Substitutions in a minibinder against a general transcription factor 3C polypeptide 5-like protein

The starting design was a three-helix minibinder of 74 residues, modelled against a general transcription factor 3C polypeptide 5-like protein from the 50 kb inversion clade, or possibly one domain of it. Every structure and effect described here came from computer prediction, and none was measured.

Target sequence: MEPVLAIGFDIKEIPKKVNWEEYIPQDSDQWESQMVVSRMFDERPIWPKDSLTERLIDKGLSFSHGMLRRLLSRISYYFSSGPFLRFWIKKGYDPRKDPGSRM

Starting binder sequence: QEEEEAKKAIEEYMKLWKKIKKKSKKLQKRSDKKHSKIFERWWDEASNNGSFTAKDFYLAYQELIEELKKELNQ

Here is the predicted structure of the unmutated complex.
């Protein structure tokens, strides 16, 4: 199982972007699933956990809990404290320093 | 412009959040849950309008600051 990274809200360093394209075969089902989730974080760098799940269902996609967590572990992280407790956050984005804009 | 004001609000929130953390772990956990729900409401409202801008961050953090001040009894 690949856990999504958690950090405390007062920890300065955030998880950096990962180039997942380098280790997932482009002709695989996993690559397509990863691309869908990656595009969601290109659209918005933070997502309430339930809202992300609902958006996937609206797109006609149904991932097992384990599969969704695996896809998220490659692109996102979360805070274990603070005002973003129930949010997935794009790796490389820091909502404590970079207030929205073209998200 | 609005980005700078949002950054100042974020800095003020972080300062107050650290005070709550030092005061009581129970209070910090309760505050975090409440604040997460407030921020989710702002996120939902902004999503209906297409984007979550620096102004939206500013307004969300201002509401959180007001809640923290109540909790610190200021």

The binder's first helix lay across target loops, with Ala6, Lys7 and Ile10 against the target's Pro99, and Tyr13, Met14 and Trp17 around its Phe9. Binder Lys21 formed a salt bridge with target Asp10. The second helix ran from the target's Gly82 loop to its strand residues Ile46, Pro48 and Phe87, meeting the strands through Phe39, Glu40 and Trp43. The third contributed Phe57, Tyr61 and Leu64, near the target's Pro83, Phe84 and Pro95.

Each trial altered the best design so far, called the parent. All substitutions were in the binder.

Trial 1. Y61F changed a third-helix tyrosine that rested against target Phe84 and hydrogen-bonded to the backbone of Pro95. Computationally, the binder carrying Y61F bound favorably compared with the starting design, and it became the parent. Phe61 gave up the hydrogen bond but touched both Pro83 and Phe84 of the target. Elsewhere, binder Leu64 left Pro83, while Ser36 and Glu40 gained contacts with target Arg86. A plain phenyl ring probably suited this nonpolar patch better, since a partly buried hydroxyl must repay the cost of shedding water.

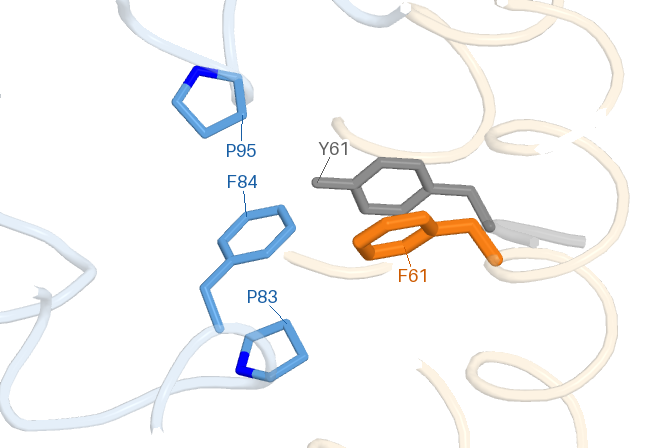
Y61F beside target Pro83, Phe84 and Pro95, with the old side chain in gray, the new one in orange and target residues in blue. Throughout, dashed lines are the polar contacts of just the one model drawn; a bond that most other predictions lack is treated as absent in the text.

Trial 2. K18N shortened a first-helix lysine that only grazed target Asp10. The change seemed to do nothing for predicted binding, and the parent stayed. Asn18 was equally peripheral, which suggested that the positive charge had contributed little. A backbone hydrogen bond between binder Phe52 and target Ser101 also disappeared, at no evident cost.

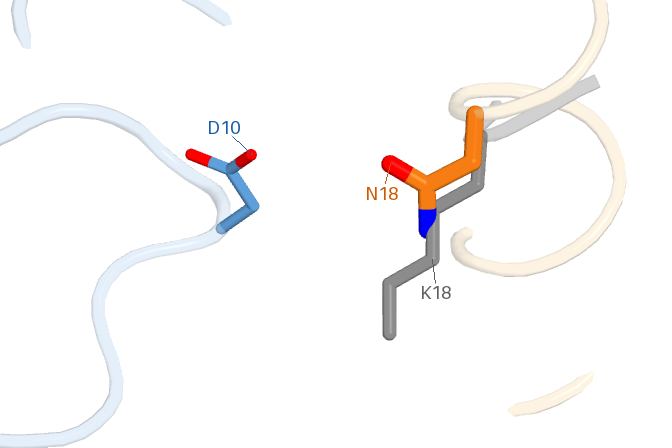
K18N near target Asp10.

Trial 3. E66P replaced a third-helix glutamate that had no lasting contact with the target. In the model, the variant looked like neither a better nor a worse binder than the parent, and it was not kept. Pro66 also stayed clear of the target, and the Phe52 backbone bond was again absent. Proline usually strains a helix, so this result should not be read as evidence that the fold would be equally stable.

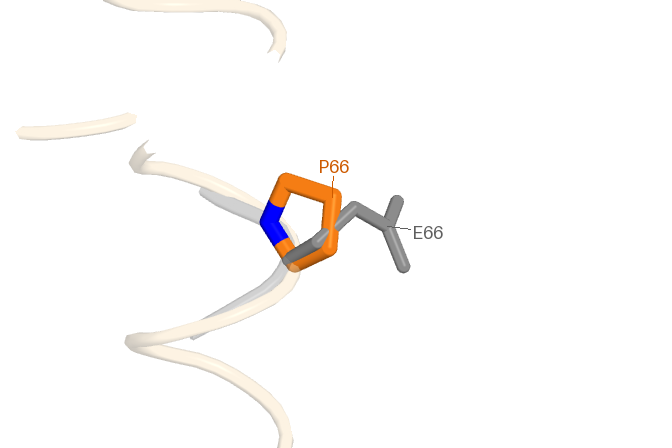
E66P, with no target residue near enough to draw.

Trial 4. A6L, Y13F, W43M and F52N were made together. Ala6 had touched target Pro99, and Tyr13 had touched Phe9 and Pro83. Trp43 had spread over target Arg44, Ile46, Trp47, Pro48, Ser51 and Phe87, hydrogen-bonding to the Ile46 backbone, while the loop residue Phe52 met Ile46 and Ser101. With these introduced, the prediction was much looser binding, and the set was dropped. Leu6 and Phe13 kept their partners, but Asn52 reached only target Met103. Met43 touched Phe87 and bonded to Arg44 through its own backbone. Losing the broad tryptophan ring was the likeliest cause, although no substitution was isolated.

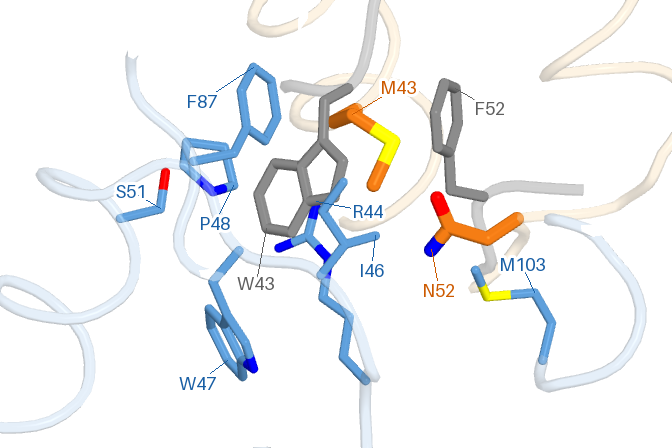
W43M and F52N among target Arg44, Ile46, Pro48, Phe87 and Met103.

Trial 5. K7D, S36L, W43V and A54M altered Lys7, against target Pro99; Ser36, against Leu85 and Arg86; Trp43, on the strands; and Ala54, at the fringe of Pro99 and Gly100. Computationally, this binder compared very unfavorably with the parent and was discarded. It had no reliable placement on the target, so new contacts could not be read. Valine is small and a poor helix former, making it a plausible culprit, but the other substitutions may have contributed.

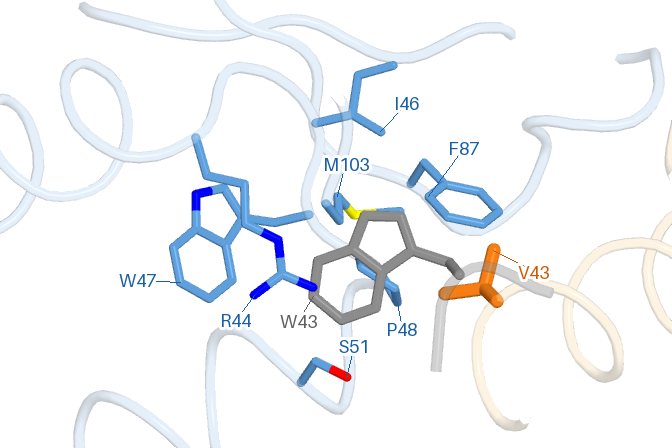
W43V with target Arg44, Ile46, Trp47, Pro48 and Phe87.

Trial 6. E3Q, M14E, E40Q and G50Q were combined. Glu3 had formed a salt bridge with target Arg102, and Met14 had touched Phe9 and Arg96. Glu40 had lain against Pro48 and Phe87 while pairing with Arg86, and the backbone of the loop residue Gly50 had bonded to Arg44. The changes seemed to leave predicted binding where it was, so the parent stood. Gln3 bonded to the target's Pro99 backbone, Glu14 kept only Phe9, and Gln50 preserved the backbone bond. Gln40 held the same nonpolar contacts and hydrogen-bonded to Arg86. Neither salt bridge appeared essential.

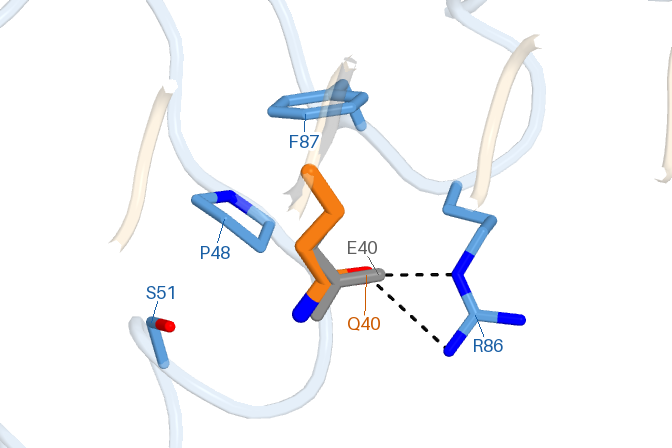
E40Q beside target Pro48, Arg86 and Phe87.

Trial 7. K37F, F39H, W43F and F61M changed Lys37, which leaned on target Arg86, and three aromatic residues: Phe39 over Ile46, Phe84 and Phe87, Trp43 on the strands, and Phe61 at Pro83 and Phe84. The variant looked like a far worse binder in prediction and was set aside. Phe37 still met Arg86. His39 gained a bond to the target's Pro83 backbone, but both it and Phe43 lost Ile46, and Met61 made no consistent contact. Weakening several parts of the nonpolar core at once probably outweighed the new hydrogen bonds.

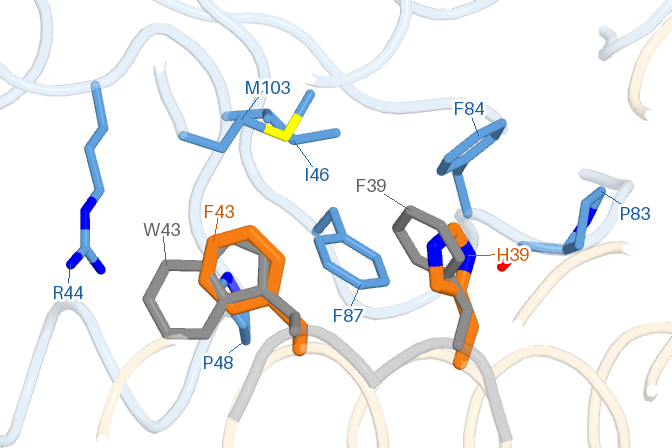
W43F and F39H around target Ile46, Pro48, Pro83, Phe84 and Phe87.

Trial 8. A6L, K7P, F39N and W43E replaced two residues beside target Pro99 and the two rings flanking target Phe87. Introducing them gave much looser predicted binding, and the parent remained. The model found no dependable arrangement for the complex. Polar and charged groups facing a hydrophobic patch were a likely reason, and proline may also have disturbed the first helix.

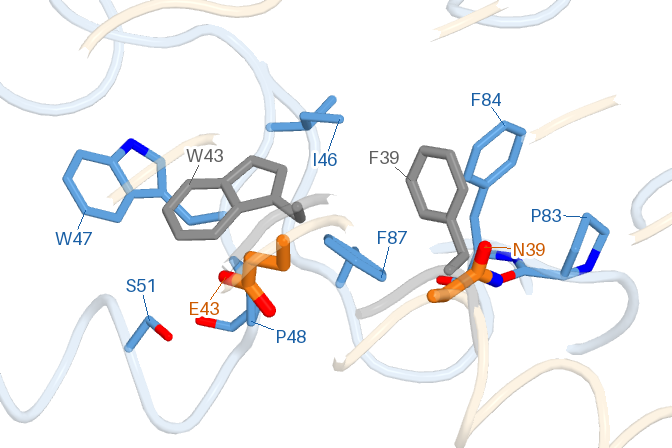
W43E and F39N laid onto the parent's pose, near target Ile46, Pro48, Phe84 and Phe87.

Trial 9. I10L, D44N, F57L and I65M involved Ile10, against target Arg96 and Pro99, and Phe57, against Phe84, Pro95, Pro99 and Gly100. Asp44 had only skimmed target Ser51, and Ile65 had no regular partner. Computationally, this binder bound comparably to the parent and did not replace it. Leu10 drew back, Leu57 met Pro99 and Met103, and the other two remained marginal. Binder Trp43 and Phe52 also picked up target Met103, which may have offset the lost contacts.

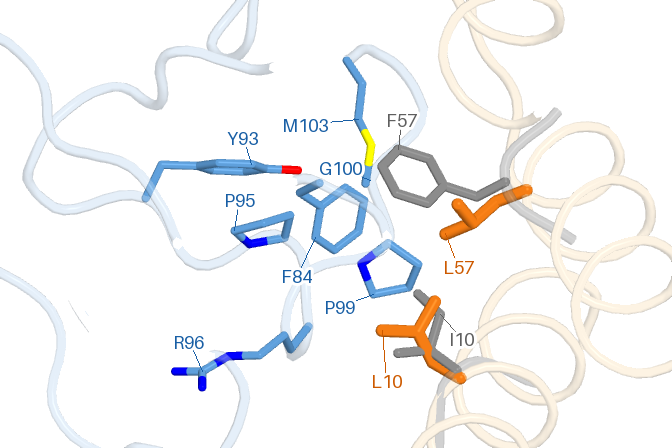
F57L and I10L near target Phe84, Pro95, Arg96, Pro99 and Met103.

Trial 10. E3D, E40D, F52I and F57V shortened the glutamates paired with target Arg102 and Arg86, and removed the rings lying against Ile46 and against Phe84, Pro95 and Pro99. The changes seemed to hurt predicted binding and were not carried forward. Both aspartates barely reached the target. Ile52 shifted to Met103, Val57 met Pro99 and Met103, and binder Trp43 lost its hydrogen bond to Ile46. Since glutamine had been tolerated at position 40, lost reach may have mattered more there than the lost salt bridge, though the blame could not be divided.

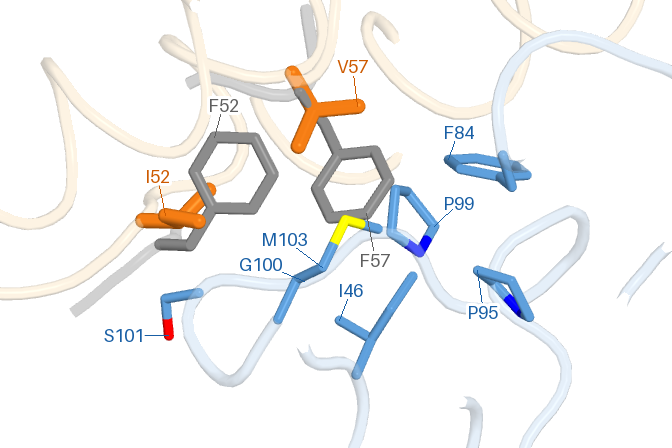
F57V and F52I among target Ile46, Phe84, Pro95, Pro99 and Met103.

Trial 11. K7N, M14F, W43I and D44W changed Lys7 at target Pro99, Met14 at Phe9 and Arg96, Trp43 on the strands, and Asp44 at the edge of Ser51. The modelled variant looked like a much worse binder than the parent and was dropped. Asn7 kept Pro99, and Phe14 touched Phe9 and Asp10. Ile43 reached only Pro48 and Phe87, while binder Phe39 and Phe52 also lost target Ile46. Trp44 found no steady partner, so a tryptophan one position along evidently could not cover the vacated surface.

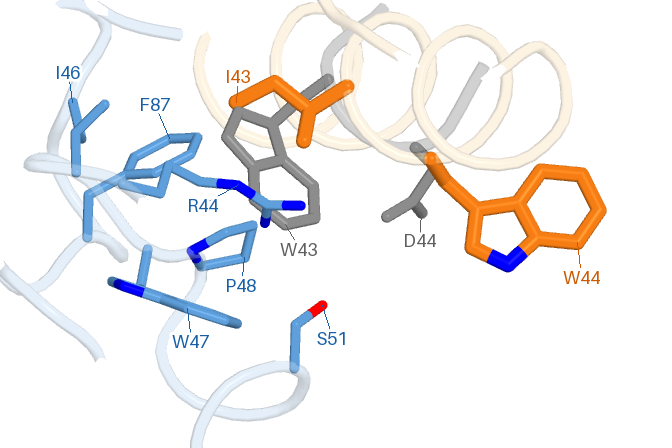
W43I and D44W near target Arg44, Ile46, Pro48, Ser51 and Phe87.

Trial 12. K33A trimmed a second-helix lysine that brushed target Leu85. With it introduced, predicted binding held steady, and the parent was retained. Ala33 made the same faint contact, suggesting that the long charged side chain had added little.

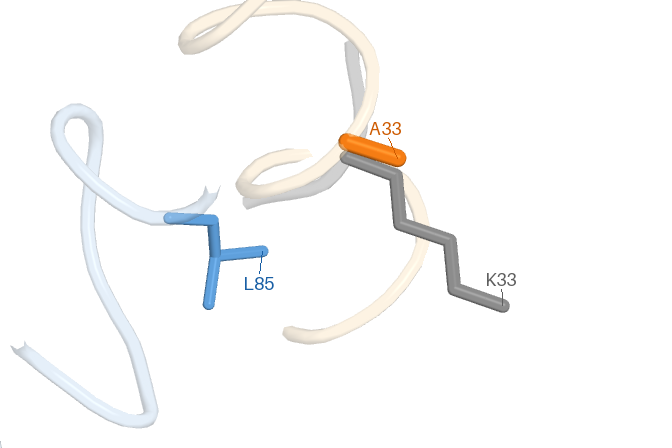
K33A beside target Leu85.

Trial 13. A6N, Q28E, K37E and F57Y altered Ala6 at target Pro99, Gln28 just within reach of Ser81, Lys37 at Arg86, and Phe57 among Phe84, Pro95, Pro99 and Gly100. Computationally, the binder fared far worse than the parent and was discarded. It could not be placed with confidence, even though Trp43 was intact, so there were no contacts to explain the result. Adding polar groups at positions 6 and 57, both facing Pro99, was one possible cause.

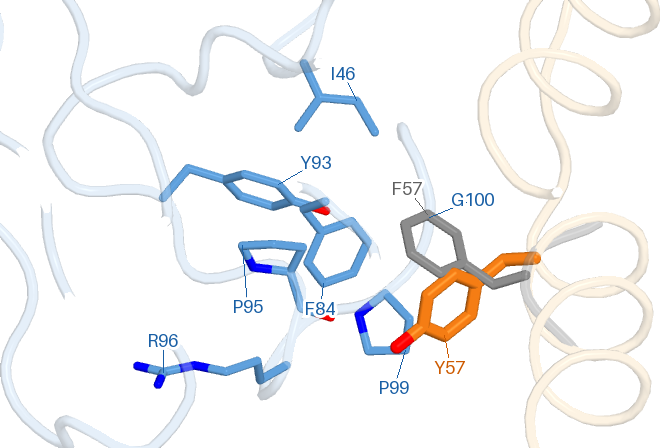
F57Y laid onto the parent's pose, with target Phe84, Pro95, Pro99 and Gly100.

Trial 14. E3M replaced the glutamate near the binder's N terminus that paired with target Arg102. The change seemed to make no difference to predicted binding and was not adopted. Met3 lay against target Asp98 and Pro99 instead, while binder Phe39 and Phe52 lost Ile46. The salt bridge again appeared dispensable, as exposed ion pairs often are.

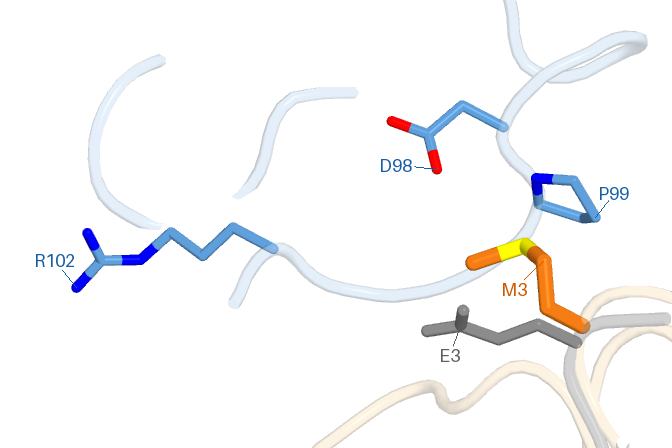
E3M near target Asp98, Pro99 and Arg102.

Trial 15. E40L, W43Y, S47M and L68I were made together. Glu40 had contacted target Pro48, Arg86 and Phe87, Trp43 had covered the strands, and Ser47 had hydrogen-bonded to Arg44. Leu68 had no consistent target contact. The variant looked like a better binder in prediction and became the parent. Leu40 lay against the same three residues without the salt bridge, Tyr43 covered Ile46, Pro48 and Phe87, and Met47 met Arg44 and Met103. Ile68 stayed off the interface, while binder Ser36 and the Lys33 backbone gained hydrogen bonds to target Arg86. Unlike the other replacements modelled in place at position 43, tyrosine kept Ile46. A large ring between two hydrophobic neighbours probably suited this surface, but no single substitution could be credited.

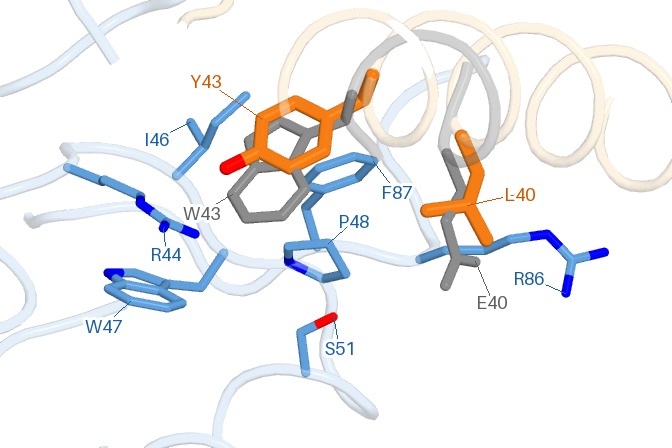
W43Y and E40L against target Ile46, Pro48, Arg86 and Phe87.

Trial 16. H35N changed a second-helix histidine that by now only grazed target Pro83. Introducing it left predicted binding steady, and the parent stayed. Asn35 had no lasting contact, and binder Phe39 slipped off target Ile46. The histidine was probably peripheral, with other residues already covering Pro83.

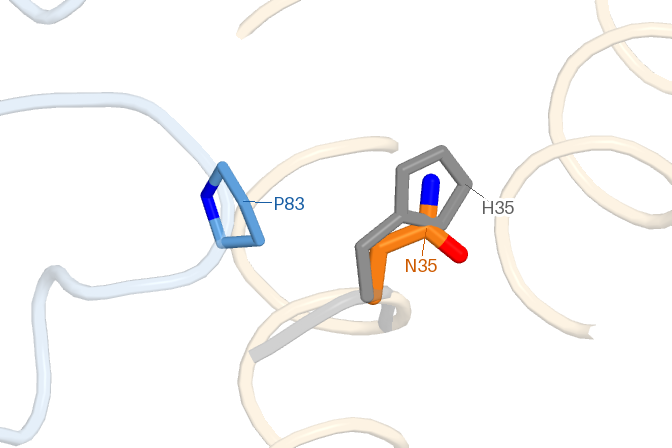
H35N near target Pro83.

Trial 17. K7E reversed the charge of the first-helix residue resting on target Pro99. Computationally, the binder carrying K7E bound comparably to the parent and was not kept. Glu7 held Pro99 and also touched target Lys97, without forming a salt bridge. The contact probably relied on the side chain's nonpolar stem more than on its charge.

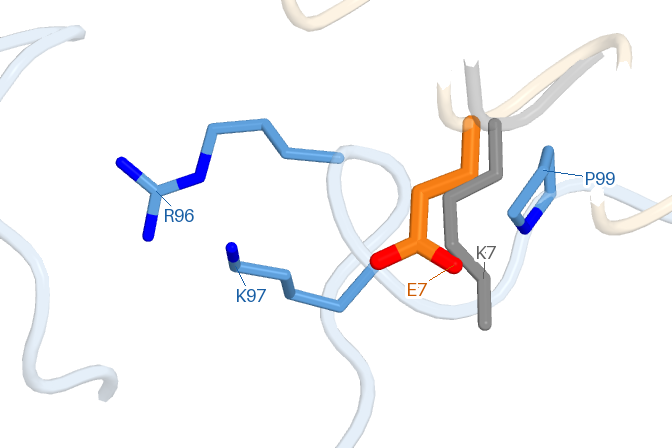
K7E beside target Arg96, Lys97 and Pro99.

Trial 18. K33R replaced the lysine whose backbone hydrogen-bonded to target Arg86. The change seemed to do nothing to predicted binding, so the parent was retained. Arg33 made the same bond, as expected for an interaction that did not use the side chain, although binder Phe39 again lost target Ile46.

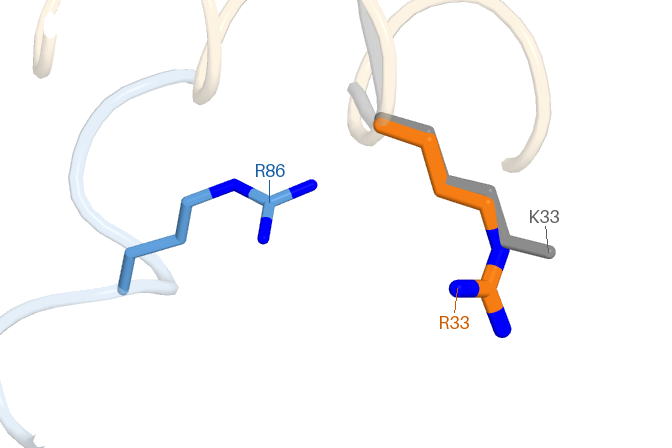
K33R beside target Arg86.

The best design was the one from trial 15, carrying E40L, W43Y, S47M, Y61F and L68I. It was predicted to bind far better than the starting design, with a confidently modelled interface.

Final binder sequence: QEEEEAKKAIEEYMKLWKKIKKKSKKLQKRSDKKHSKIFLRWYDEAMNNGSFTAKDFYLAFQELIEEIKKELNQ

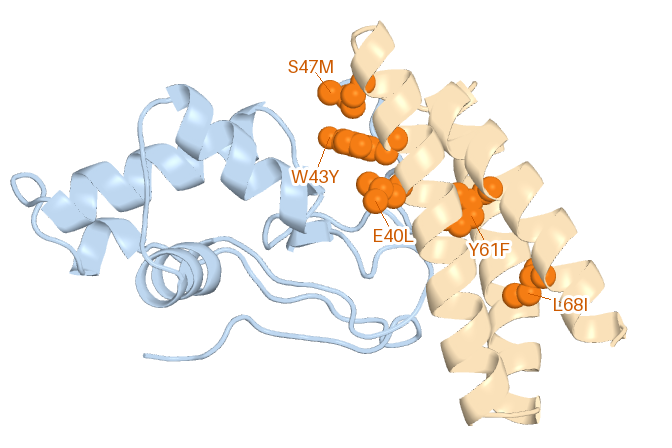
The final complex, with the target in pale blue, the binder in pale orange and the side chains that differ from the start as orange spheres.

The predictions favored broad nonpolar coverage of the target's Ile46, Pro48 and Phe87. On the binder, that meant phenylalanine at 39 and tryptophan or tyrosine at 43, best alongside leucine at 40 and methionine at 47. Phenylalanine was preferred to tyrosine at 61, facing target Pro83 and Phe84, the only gain traced to a single substitution. Position 57 appeared to suit a sizeable hydrophobic residue, phenylalanine or leucine, against target Pro99 and Met103. Binder Tyr13 and Trp17 around target Phe9, the Lys21 salt bridge to Asp10 and the Asp32 hydrogen bond to Gly82 persisted in the final model, but their importance was not tested separately. Binder positions 3, 7, 18, 33 and 35 tolerated individual substitutions without predicted gain.

The predictions argued against aliphatic or acidic residues at 43, polar residues at 39, and shrinking several interface side chains at once, although those warnings all came from combined substitutions. Overall, they favored close hydrophobic fit on the target's strands and neighbouring prolines over preserving the salt bridges to its Arg86 and Arg102.